# Changing an antibody Fv against a Comamonas DNA-binding protein

The target, a DNA-binding protein from Comamonas or possibly one domain of it: MIEEKVEVKISKQDYESFMKSWLTVYQLSQKFPAFSENSIRALIYASKPRLRAKSKNGEEYVPGNGLAHAIRKVGRRVLIDECAFAEWINSQSAS

The starting Fv: VH: QVQLVQSGAEVKKPGSSVKVSCKASGGTSIILAISWVRQAPGQGLEWMGGINLLSGRTNYAQKFQGRVTITADESTSTAYMELSSLRSEDTAVYYCARERYVSPHFVMEVWGKGTTVTVSS VL: QSVLTQPPSVSAAPGQKVTISCSGSSSNFDWLKVSWYQQLPGTAPKLLIYDDNKRPSGIPDRFSGSKSGTSATLGITGLQTGDEADYYCGTIDVSGGVEDVFGGGTKLTVL

In silico complex, binder last:
């Protein structure tokens, strides 16, 4: 009897969980010393659009800073994709 | 712009090892990962392995597992690929590539010019 | 059996359009992302398309990518003699770990 190889279907979610490197705010601040824990928390807060003004003509929002895709909340814990954070730093460069 | 400067051509004997360097210069961007790709004369591209410089993880193609070692030196912004137990079929141009992170994977965005390694007796 | 299969060659006249196919054998191909690389004669490869259909800065919009089912396609319009090159598709092979993998390459001739 010849045993055929069975190709395994792997979910995109499982692959992403395996490949991403998630850090806490503390861990991230240790890898990027130019960013304190408080500054990282401020960046996380600024990652979402925020209400700037409310008037008769509607609501005005400040856009997020572009980091939202790097942030995952698991219960009360906030985890950051360290590679996405590093690329976000690169995108903030004027060069 | 970041440029990748590779070490010069090498001529090696079968059974020996070669270590090719890849130095990043000319930019302020964080280098997240480096891959190594080879191309034998008249042949296609063949991925050998890579290193994630943030996590320190290395990843090797199964074909080269046990013969290839990829390392990096942060102080000099240089990655290295060492291939041991060389054979004539290892004659190729060896490229390094700087990878851009496009979550959750990397793409080879910037390539070095290649290092020719010739394995002959 | 190859993870990615490309035709060995294609040709078209200047100004015309050509497509280059890349067939994935993996059952995971539907969610894996495809990149395309151009290798001009005697030079290093250059990233042309990533994430199936996105162009890096500096790549003109006459280069396009798409992916459907088990196949990815590179499209080149307004062909120029300078487009003569080898073209490689690339993706991730997850069958025995996680490895980058390339197709065998397609030589484009502009006649």
């Amino acid at each position: 009897m010849i045993e055929e190889k069975v190709e395994v279907k792997i979910s995109k979610q499982d692959y992403e969980s395996f490949m991403k490197s998630w850090l806490t705010v503390y861990q991230l601040s240790q890898k990027f010393p130019a960013f304190s824990e408080n500054s990282i928390r401020a960046l996380i807060y600024a990652s979402k659009p925020r209400l700037r003004a409310k008037s008769k003509n509607g609501e005005e929002y400040v856009p997020g800073n572009g980091l939202a895709h790097a942030i995952r909340k698991v219960g009360r814990r906030v985890l950051i994709d360290e590679c996405a954070f590093a690329e976000w730093i690169n995108s903030q460069s004027a060069s | 712009q970041v440029q990748l400067v590779q070490s010069g051509a090498e001529v090696k004997k079968p059974g020996s090892s070669v270590k090719v360097s890849c130095k990043a210069s000319g930019g302020t961007s964080i280098i997240l990962a480096i891959s190594w790709v080879r191309q034998a004369p008249g042949q296609g591209l063949e991925w050998m392995g890579g290193i994630n410089l943030l996590s320190g993880r290395t990843n090797y193609a199964q074909k080269f597992q046990g013969r290839v070692t990829i390392t990096a030196d942060e102080s000099t912004s240089t990655a290295y690929m060492e291939l041991s137990s060389l054979r004539s079929e290892d004659t190729a141009v060896y490229y390094c590539a700087r990878e851009r992170y496009v979550s959750p994977h990397f793409v080879m965005e910037v390539w070095g010019k290649g290092t020719t390694v010739t394995v002959s007796s | 059996q190859s993870v990615l299969t490309q035709p060995p060659s294609v040709s078209a006249a200047p100004g015309q359009k050509v497509t280059i196919s890349c067939s994935g054998s993996s059952s995971n191909f539907d969610w894996l992302k495809v990149s395309w690389y151009q290798q001009l004669p005697g030079t290093a490869p250059k990233l042309l398309i990533y994430d199936d259909n996105k162009r890096p800065s500096g790549i003109p919009d006459r280069f396009s990518g798409s992916k459907s089912g088990t196949s990815a396609t590179l499209g080149i319009t307004g062909l120029q003699t300078g487009d003569e090159a080898d073209y490689y598709c690339g993706t991730i092979d997850v069958s025995g770990g996680v490895e980058d993998v390339f197709g065998g390459g397609t030589k484009l001739t502009v006649l």

At the starting site, VH rests mainly against the target helix running from Glu82 to Asn90, while VL meets the target loop from Glu7 to Ser11. Both chains reach the helix carrying target Tyr15. Binder residues are marked VH or VL, all others belong to the target, and numbering is sequential along each chain.

The structures, and every verdict on whether a change strengthens, weakens or maintains binding, come from computation rather than measurement.

## VL Ser26Thr

What does an extra methyl group do at this CDR-L1 serine?

VL Ser26Thr is expected to bind about as well as the starting design, which remains the running best. The serine hydrogen-bonds to target Glu7, whereas threonine only grazes it, suggesting that this bond contributes little.

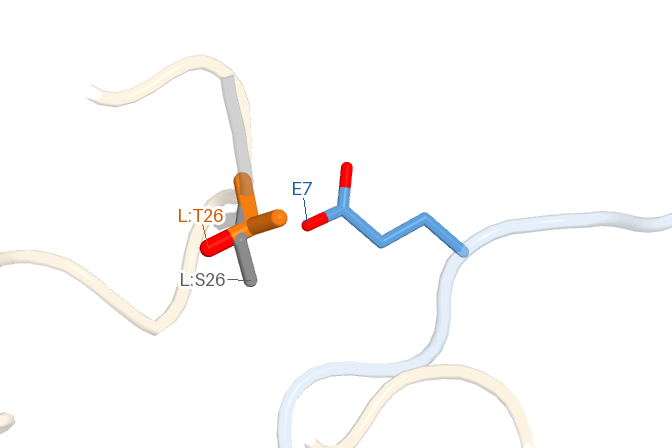
VL Ser26Thr beside target Glu7, with the old side chain gray, the new one orange and the target residue blue. Each close-up shows one of several predicted models, with close polar atoms joined by dashes; the text follows the consensus of the predictions, so the two can differ.

## VH Thr28Arg/Ser55Leu

How does the Fv fare with arginine in CDR-H1 and leucine in CDR-H2?

VH Thr28Arg/Ser55Leu is expected to be a stronger binder and becomes the running best. VH Ser55 only brushes target Ser21, Lys31 and Glu82, but leucine settles against Ser21, Glu82 and Cys83, and neighboring VH Leu54 gains packing against Lys31. Neither residue at VH 28 holds a lasting contact. The larger nonpolar side chain at VH 55 plausibly fills space beside the helix, though neither change is tested alone.

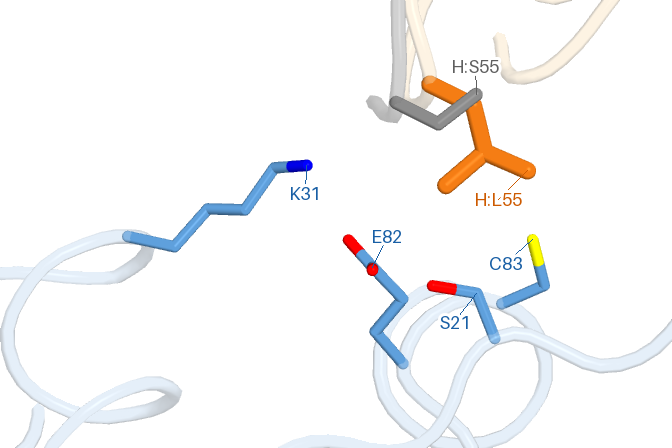
VH Ser55Leu with target Ser21, Lys31, Glu82 and Cys83.

## VL Asn28Asp

What happens when a CDR-L1 amide becomes a carboxylate of similar size?

A stronger binder is expected from VL Asn28Asp, so it joins the running best. Asparagine hydrogen-bonds to the backbone of target Val8 and Ile10 and lies against Lys9; aspartate instead forms a salt bridge with Lys9.

VL Val94 and VL Gly97 gain backbone-to-backbone hydrogen bonds with Ile10 and Val8, respectively, and VL Leu32 meets Tyr15. The charge pair and these contacts apparently outweigh the loss of CDR-L1's bonds to Glu7 and of VH Pro104's contact with Glu16.

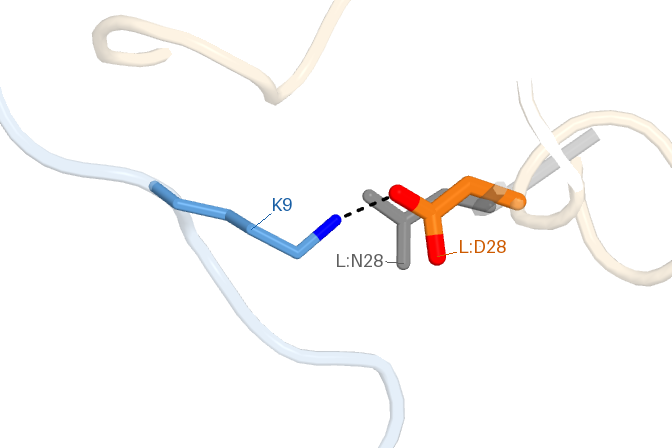
VL Asn28Asp near target Lys9, with the old binder laid onto the new pose.

## VH Asn52His/Tyr101Pro

What follows from histidine in CDR-H2 together with proline in CDR-H3?

VH Asn52His/Tyr101Pro is expected to be a far weaker binder and is dropped. In the running best, VH Asn52 just skims target Cys83, while VH Tyr101 lies across Asp81, Cys83, Ala84 and Glu87, hydrogen-bonding to Asp81 and, through its backbone, to Glu87. The variant cannot be placed reliably, so its contacts are unknown. Proline lacks tyrosine's aromatic ring, hydroxyl and backbone NH, a likely cost, but histidine may contribute.

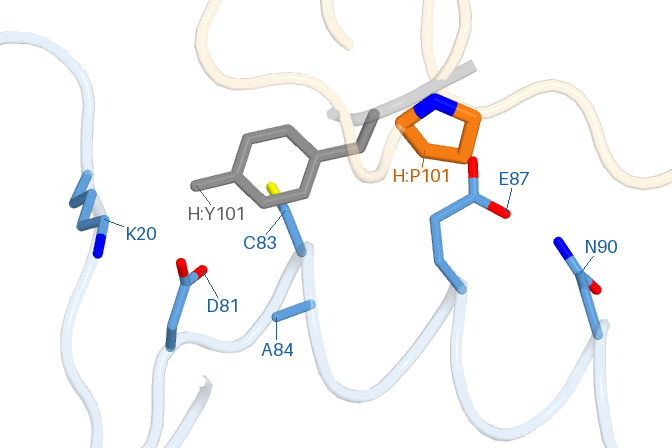
VH Tyr101Pro laid onto the earlier design's pose, with target Lys20, Asp81, Cys83, Ala84, Glu87 and Asn90.

## VH Ser103Tyr

How does CDR-H3 respond when a hydroxyl moves out onto an aromatic ring?

With VH Ser103Tyr, the Fv is expected to be a much weaker binder, and serine stays. Its hydrogen bond to target Lys20 gives way to tyrosine packing. Despite new contacts elsewhere with Phe18, Met19 and Glu87, VH Pro104 loses Lys20, and Glu87 loses both VH Leu32's packing and VH Tyr101's backbone bond. The ring's bulk probably unsettles the loop.

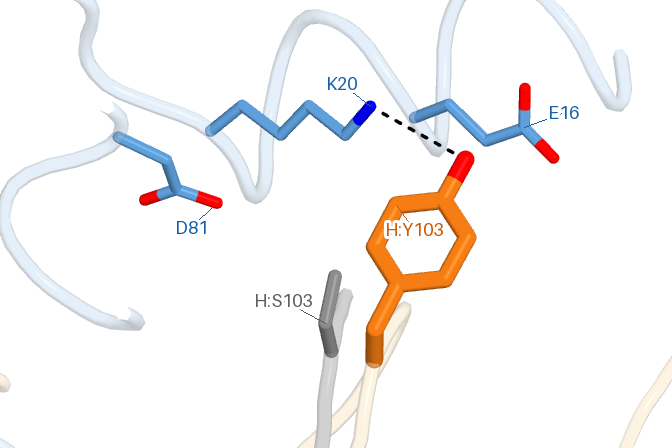
VH Ser103Tyr with target Glu16, Lys20 and Asp81.

## VL Gly97Tyr

What comes of giving this CDR-L3 glycine a large side chain?

VL Gly97Tyr is expected to be a weaker binder and is not kept. Tyrosine reaches target Lys5, but the glycine's backbone bond to Val8 disappears, as does VL Val94's to Ile10. Some packing against Tyr15 and Phe18 also goes. Glycine may permit a loop shape that lets the two backbones pair.

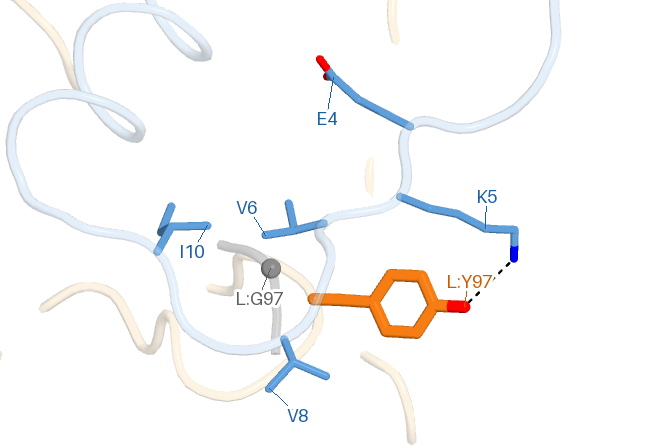
VL Gly97Tyr with target Glu4, Lys5, Val6, Val8 and Ile10.

## VH Gly56Pro

Does stiffening CDR-H2 with proline make a difference?

Predicted binding is essentially unchanged by VH Gly56Pro, so the running best stands. Glycine has no regular partner, whereas proline and VH Ile51 both meet target Met1. Hydrogen bonds to Lys31 and Phe18 appear elsewhere, while VH Leu54 loses its packing against Lys31. Added contacts need not add up to a predicted gain.

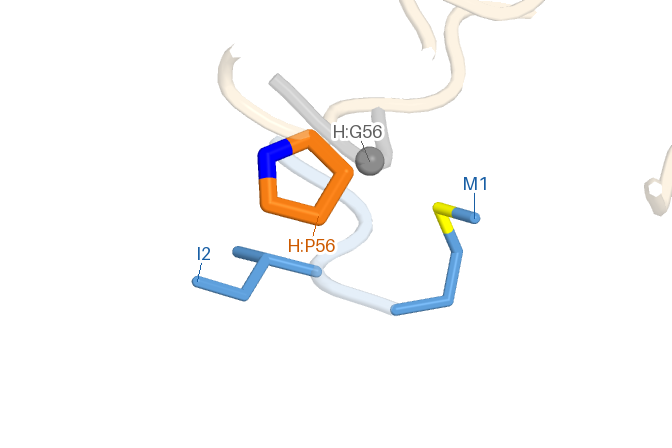
VH Gly56Pro with target Met1 and Ile2.

## VH Leu32Pro/Ser103Gly

What if CDR-H1 takes a proline while CDR-H3 takes a glycine?

The variant VH Leu32Pro/Ser103Gly is expected to be a weaker binder and is set aside. Leucine covers target Cys83, Ala86 and Glu87, and serine bonds to Lys20; neither replacement keeps a consistent contact. VH Leu54 also trades packing against Lys31, Phe32 and Glu82 for Ala86. Either change could account for the decline.

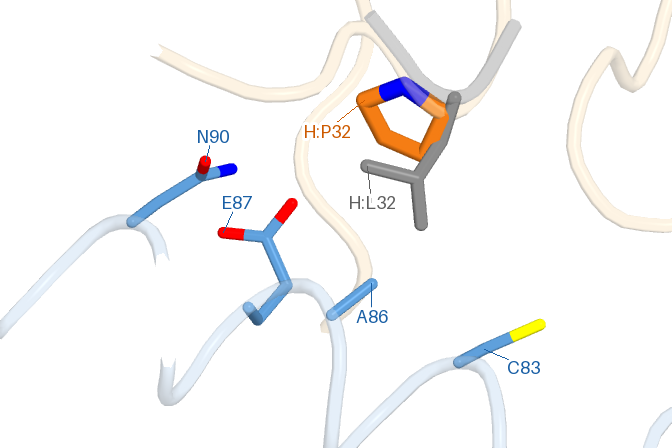
VH Leu32Pro with target Cys83, Ala86, Glu87 and Asn90.

## VL Val94Tyr

How does an aromatic ring compare with valine in CDR-L3?

A weaker binder is expected from VL Val94Tyr, so valine remains. Both side chains rest against target Ile10 and Tyr15, but with tyrosine the backbone bond to Ile10 is lost, along with VL Gly97's bond to Val8 and VL Val98's contact with Phe18. The larger group seems to preserve local packing at the expense of backbone pairing.

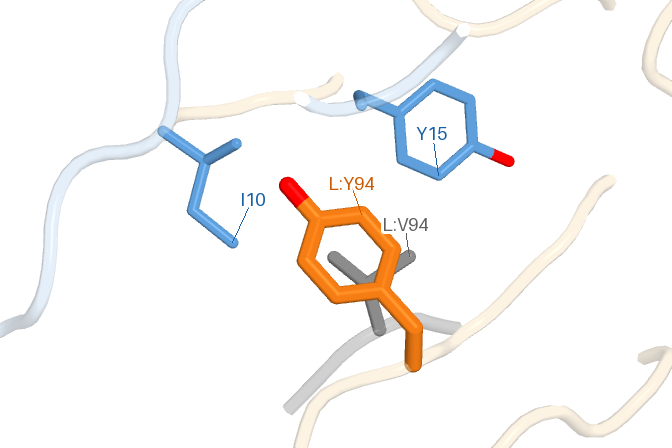
VL Val94Tyr near target Ile10 and Tyr15, with the old binder laid onto the new pose.

## VL Val98Ala

What is the effect of trimming another CDR-L3 valine?

VL Val98Ala is expected to be a comparable binder and is not carried forward. Valine lies against target Phe18 and Met19, while alanine makes only glancing contact with them and Ile10. This hydrophobic packing appears to be dispensable.

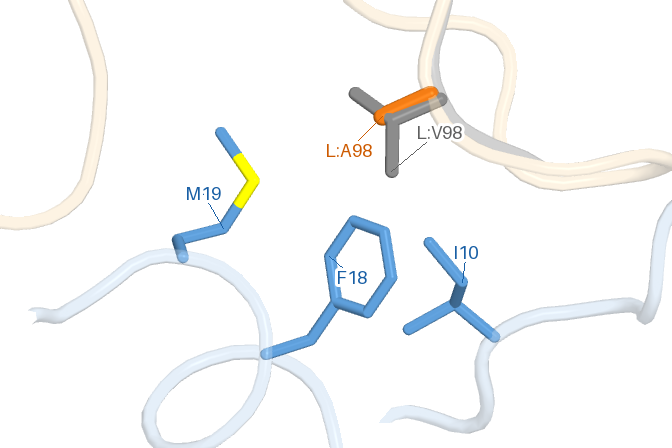
VL Val98Ala with target Ile10, Phe18 and Met19.

## VL Ser95Pro/Gly96Asp

How do proline and aspartate behave side by side in CDR-L3?

VL Ser95Pro/Gly96Asp is expected to be a far weaker binder, leaving the running best in place. The serine's backbone bonds to that of target Lys9, and the glycine skims Val6 through Val8. Neither new residue engages the target consistently. The Fv shifts, losing the Lys9 salt bridge, the Ile10 backbone bond and VH Pro104's contact with Tyr15. Proline may disrupt the pairing and aspartate may be repelled by Glu7, but their effects cannot be separated.

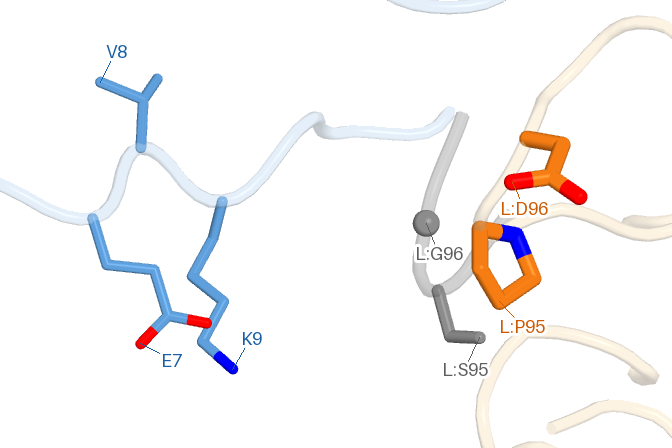
VL Ser95Pro/Gly96Asp with target Glu7, Val8 and Lys9.

## VL Gly96Ile

What about a branched, nonpolar side chain at that same glycine?

VL Gly96Ile is expected to bind much like the running best, which is retained. Isoleucine turns a light touch on the target loop into packing against Glu7, while VH Tyr60 gains a bond to Lys5 and VH Pro104 regains Glu16. The position evidently has room for bulk but gains little from it.

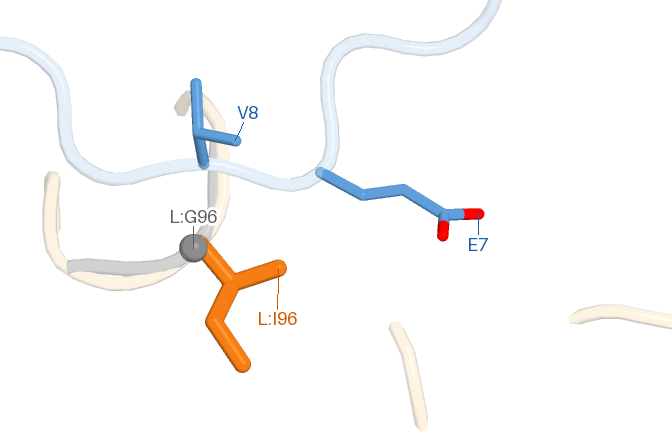
VL Gly96Ile with target Glu7 and Val8.

## VH Phe106Ile

Does it matter whether this CDR-H3 residue is aromatic or aliphatic?

A much weaker binder is expected with VH Phe106Ile, and the change is discarded. Phenylalanine only brushes target Cys83, and the variant has no trustworthy modelled placement, so direct contacts do not explain the result. The ring may support the shape of CDR-H3 from within the Fv.

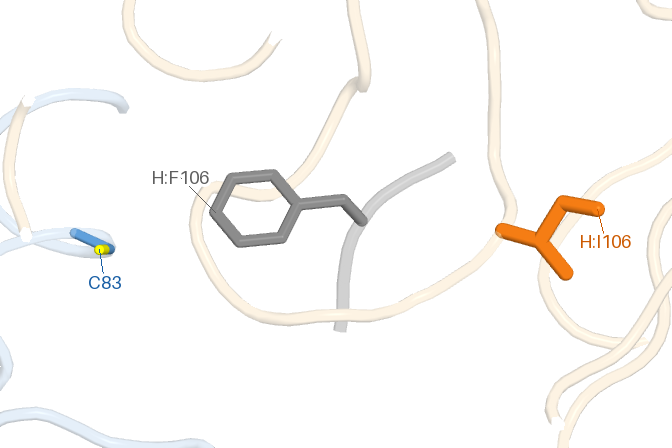
VH Phe106Ile laid onto the earlier design's pose, with target Cys83.

## VH Arg100Ser/VL Ser95Thr

What results from serine in CDR-H3 combined with threonine in CDR-L3?

VH Arg100Ser/VL Ser95Thr is expected to be a weaker binder, and neither change is kept. The new serine hydrogen-bonds to target Glu87, which the arginine hardly reaches. Glu87 also gains a salt bridge with VH Arg98, but sits near the like charge of VH Glu109 and loses VH Leu32's packing and VH Tyr101's backbone bond. Threonine gives up the backbone bond to Lys9, and VL Leu32 leaves Tyr15. The cost could arise on either chain.

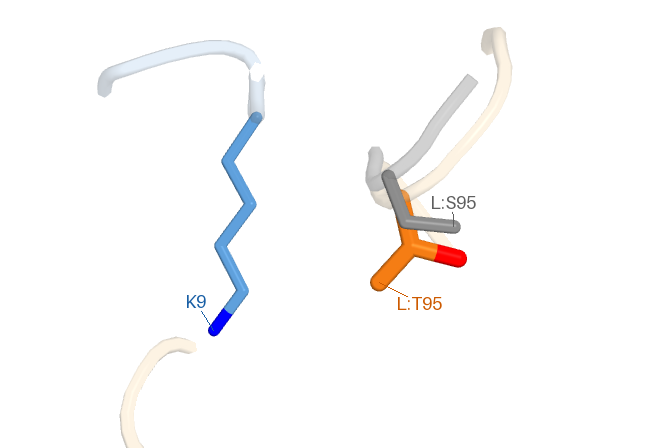
VL Ser95Thr with target Lys9.

## VH Ser29Asp

How does a negative charge in CDR-H1 play out?

VH Ser29Asp leaves predicted binding about level, and the running best keeps its serine. Aspartate sits more fully against target Asn90 than serine does, but forms no salt bridge, which may be why little changes.

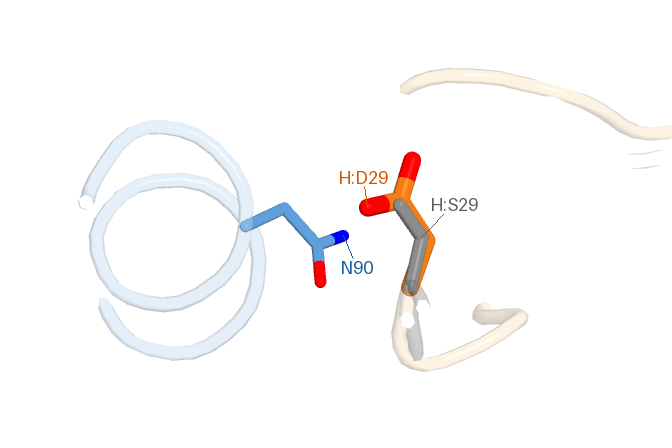
VH Ser29Asp with target Asn90.

## VH Asn52Tyr/VL Val94Lys

What do tyrosine in CDR-H2 and lysine in CDR-L3 do together?

VH Asn52Tyr/VL Val94Lys is expected to be a far weaker binder and is not adopted. Tyrosine loses asparagine's slight contact with target Cys83. Lysine still touches Ile10 and hydrogen-bonds to its backbone, but valine's backbone-to-backbone bond and Tyr15 contact are gone. The Fv moves, and CDR-H2 loses packing against Lys31, Phe32 and Glu82. Extra bulk at either position could cause the displacement.

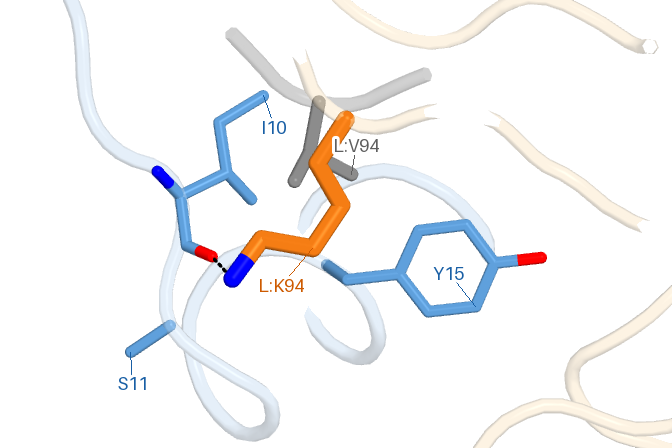
VL Val94Lys with target Ile10, Ser11 and Tyr15.

## What this target wants from a binder

The overall best carries VH Thr28Arg/Ser55Leu and VL Asn28Asp. It is expected to be a stronger binder than the starting design, and its interface is modelled with confidence.

Its sequence: VH: QVQLVQSGAEVKKPGSSVKVSCKASGGRSIILAISWVRQAPGQGLEWMGGINLLLGRTNYAQKFQGRVTITADESTSTAYMELSSLRSEDTAVYYCARERYVSPHFVMEVWGKGTTVTVSS VL: QSVLTQPPSVSAAPGQKVTISCSGSSSDFDWLKVSWYQQLPGTAPKLLIYDDNKRPSGIPDRFSGSKSGTSATLGITGLQTGDEADYYCGTIDVSGGVEDVFGGGTKLTVL

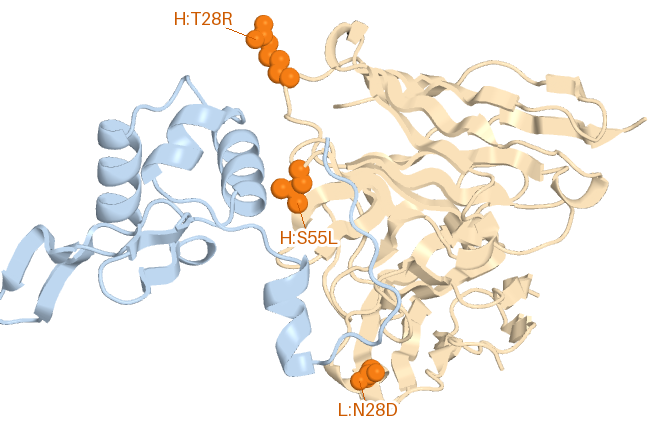
The whole final complex, target pale blue and binder pale orange, with side chains that differ from the start as orange spheres.

Along the target helix from Glu82 to Asn90, the predictions favor nonpolar side chains at VH Ile30, VH Leu32, VH Leu54 and VH Leu55, with VH Tyr101 supplying a ring and hydrogen bonds. That evidence comes from contacts and paired changes. Single changes support small, polar VH Ser103 beside target Lys20 and aromatic VH Phe106.

At the target loop, the predictions favor acidic VL Asp28 opposite Lys9, and backbone pairing from VL Val94, VL Ser95 and VL Gly97 to Ile10, Lys9 and Val8. VL Trp31, VL Leu32 and VH Pro104 provide nonpolar surface around Tyr15.

They disfavor bulky replacements at VH 103, VL 94 and VL 97, and the paired changes that put proline at VH 32, VH 101 or VL 95. The single changes tried at VH 29, VH 56, VL 26, VL 96 and VL 98 are tolerated without predicted gain.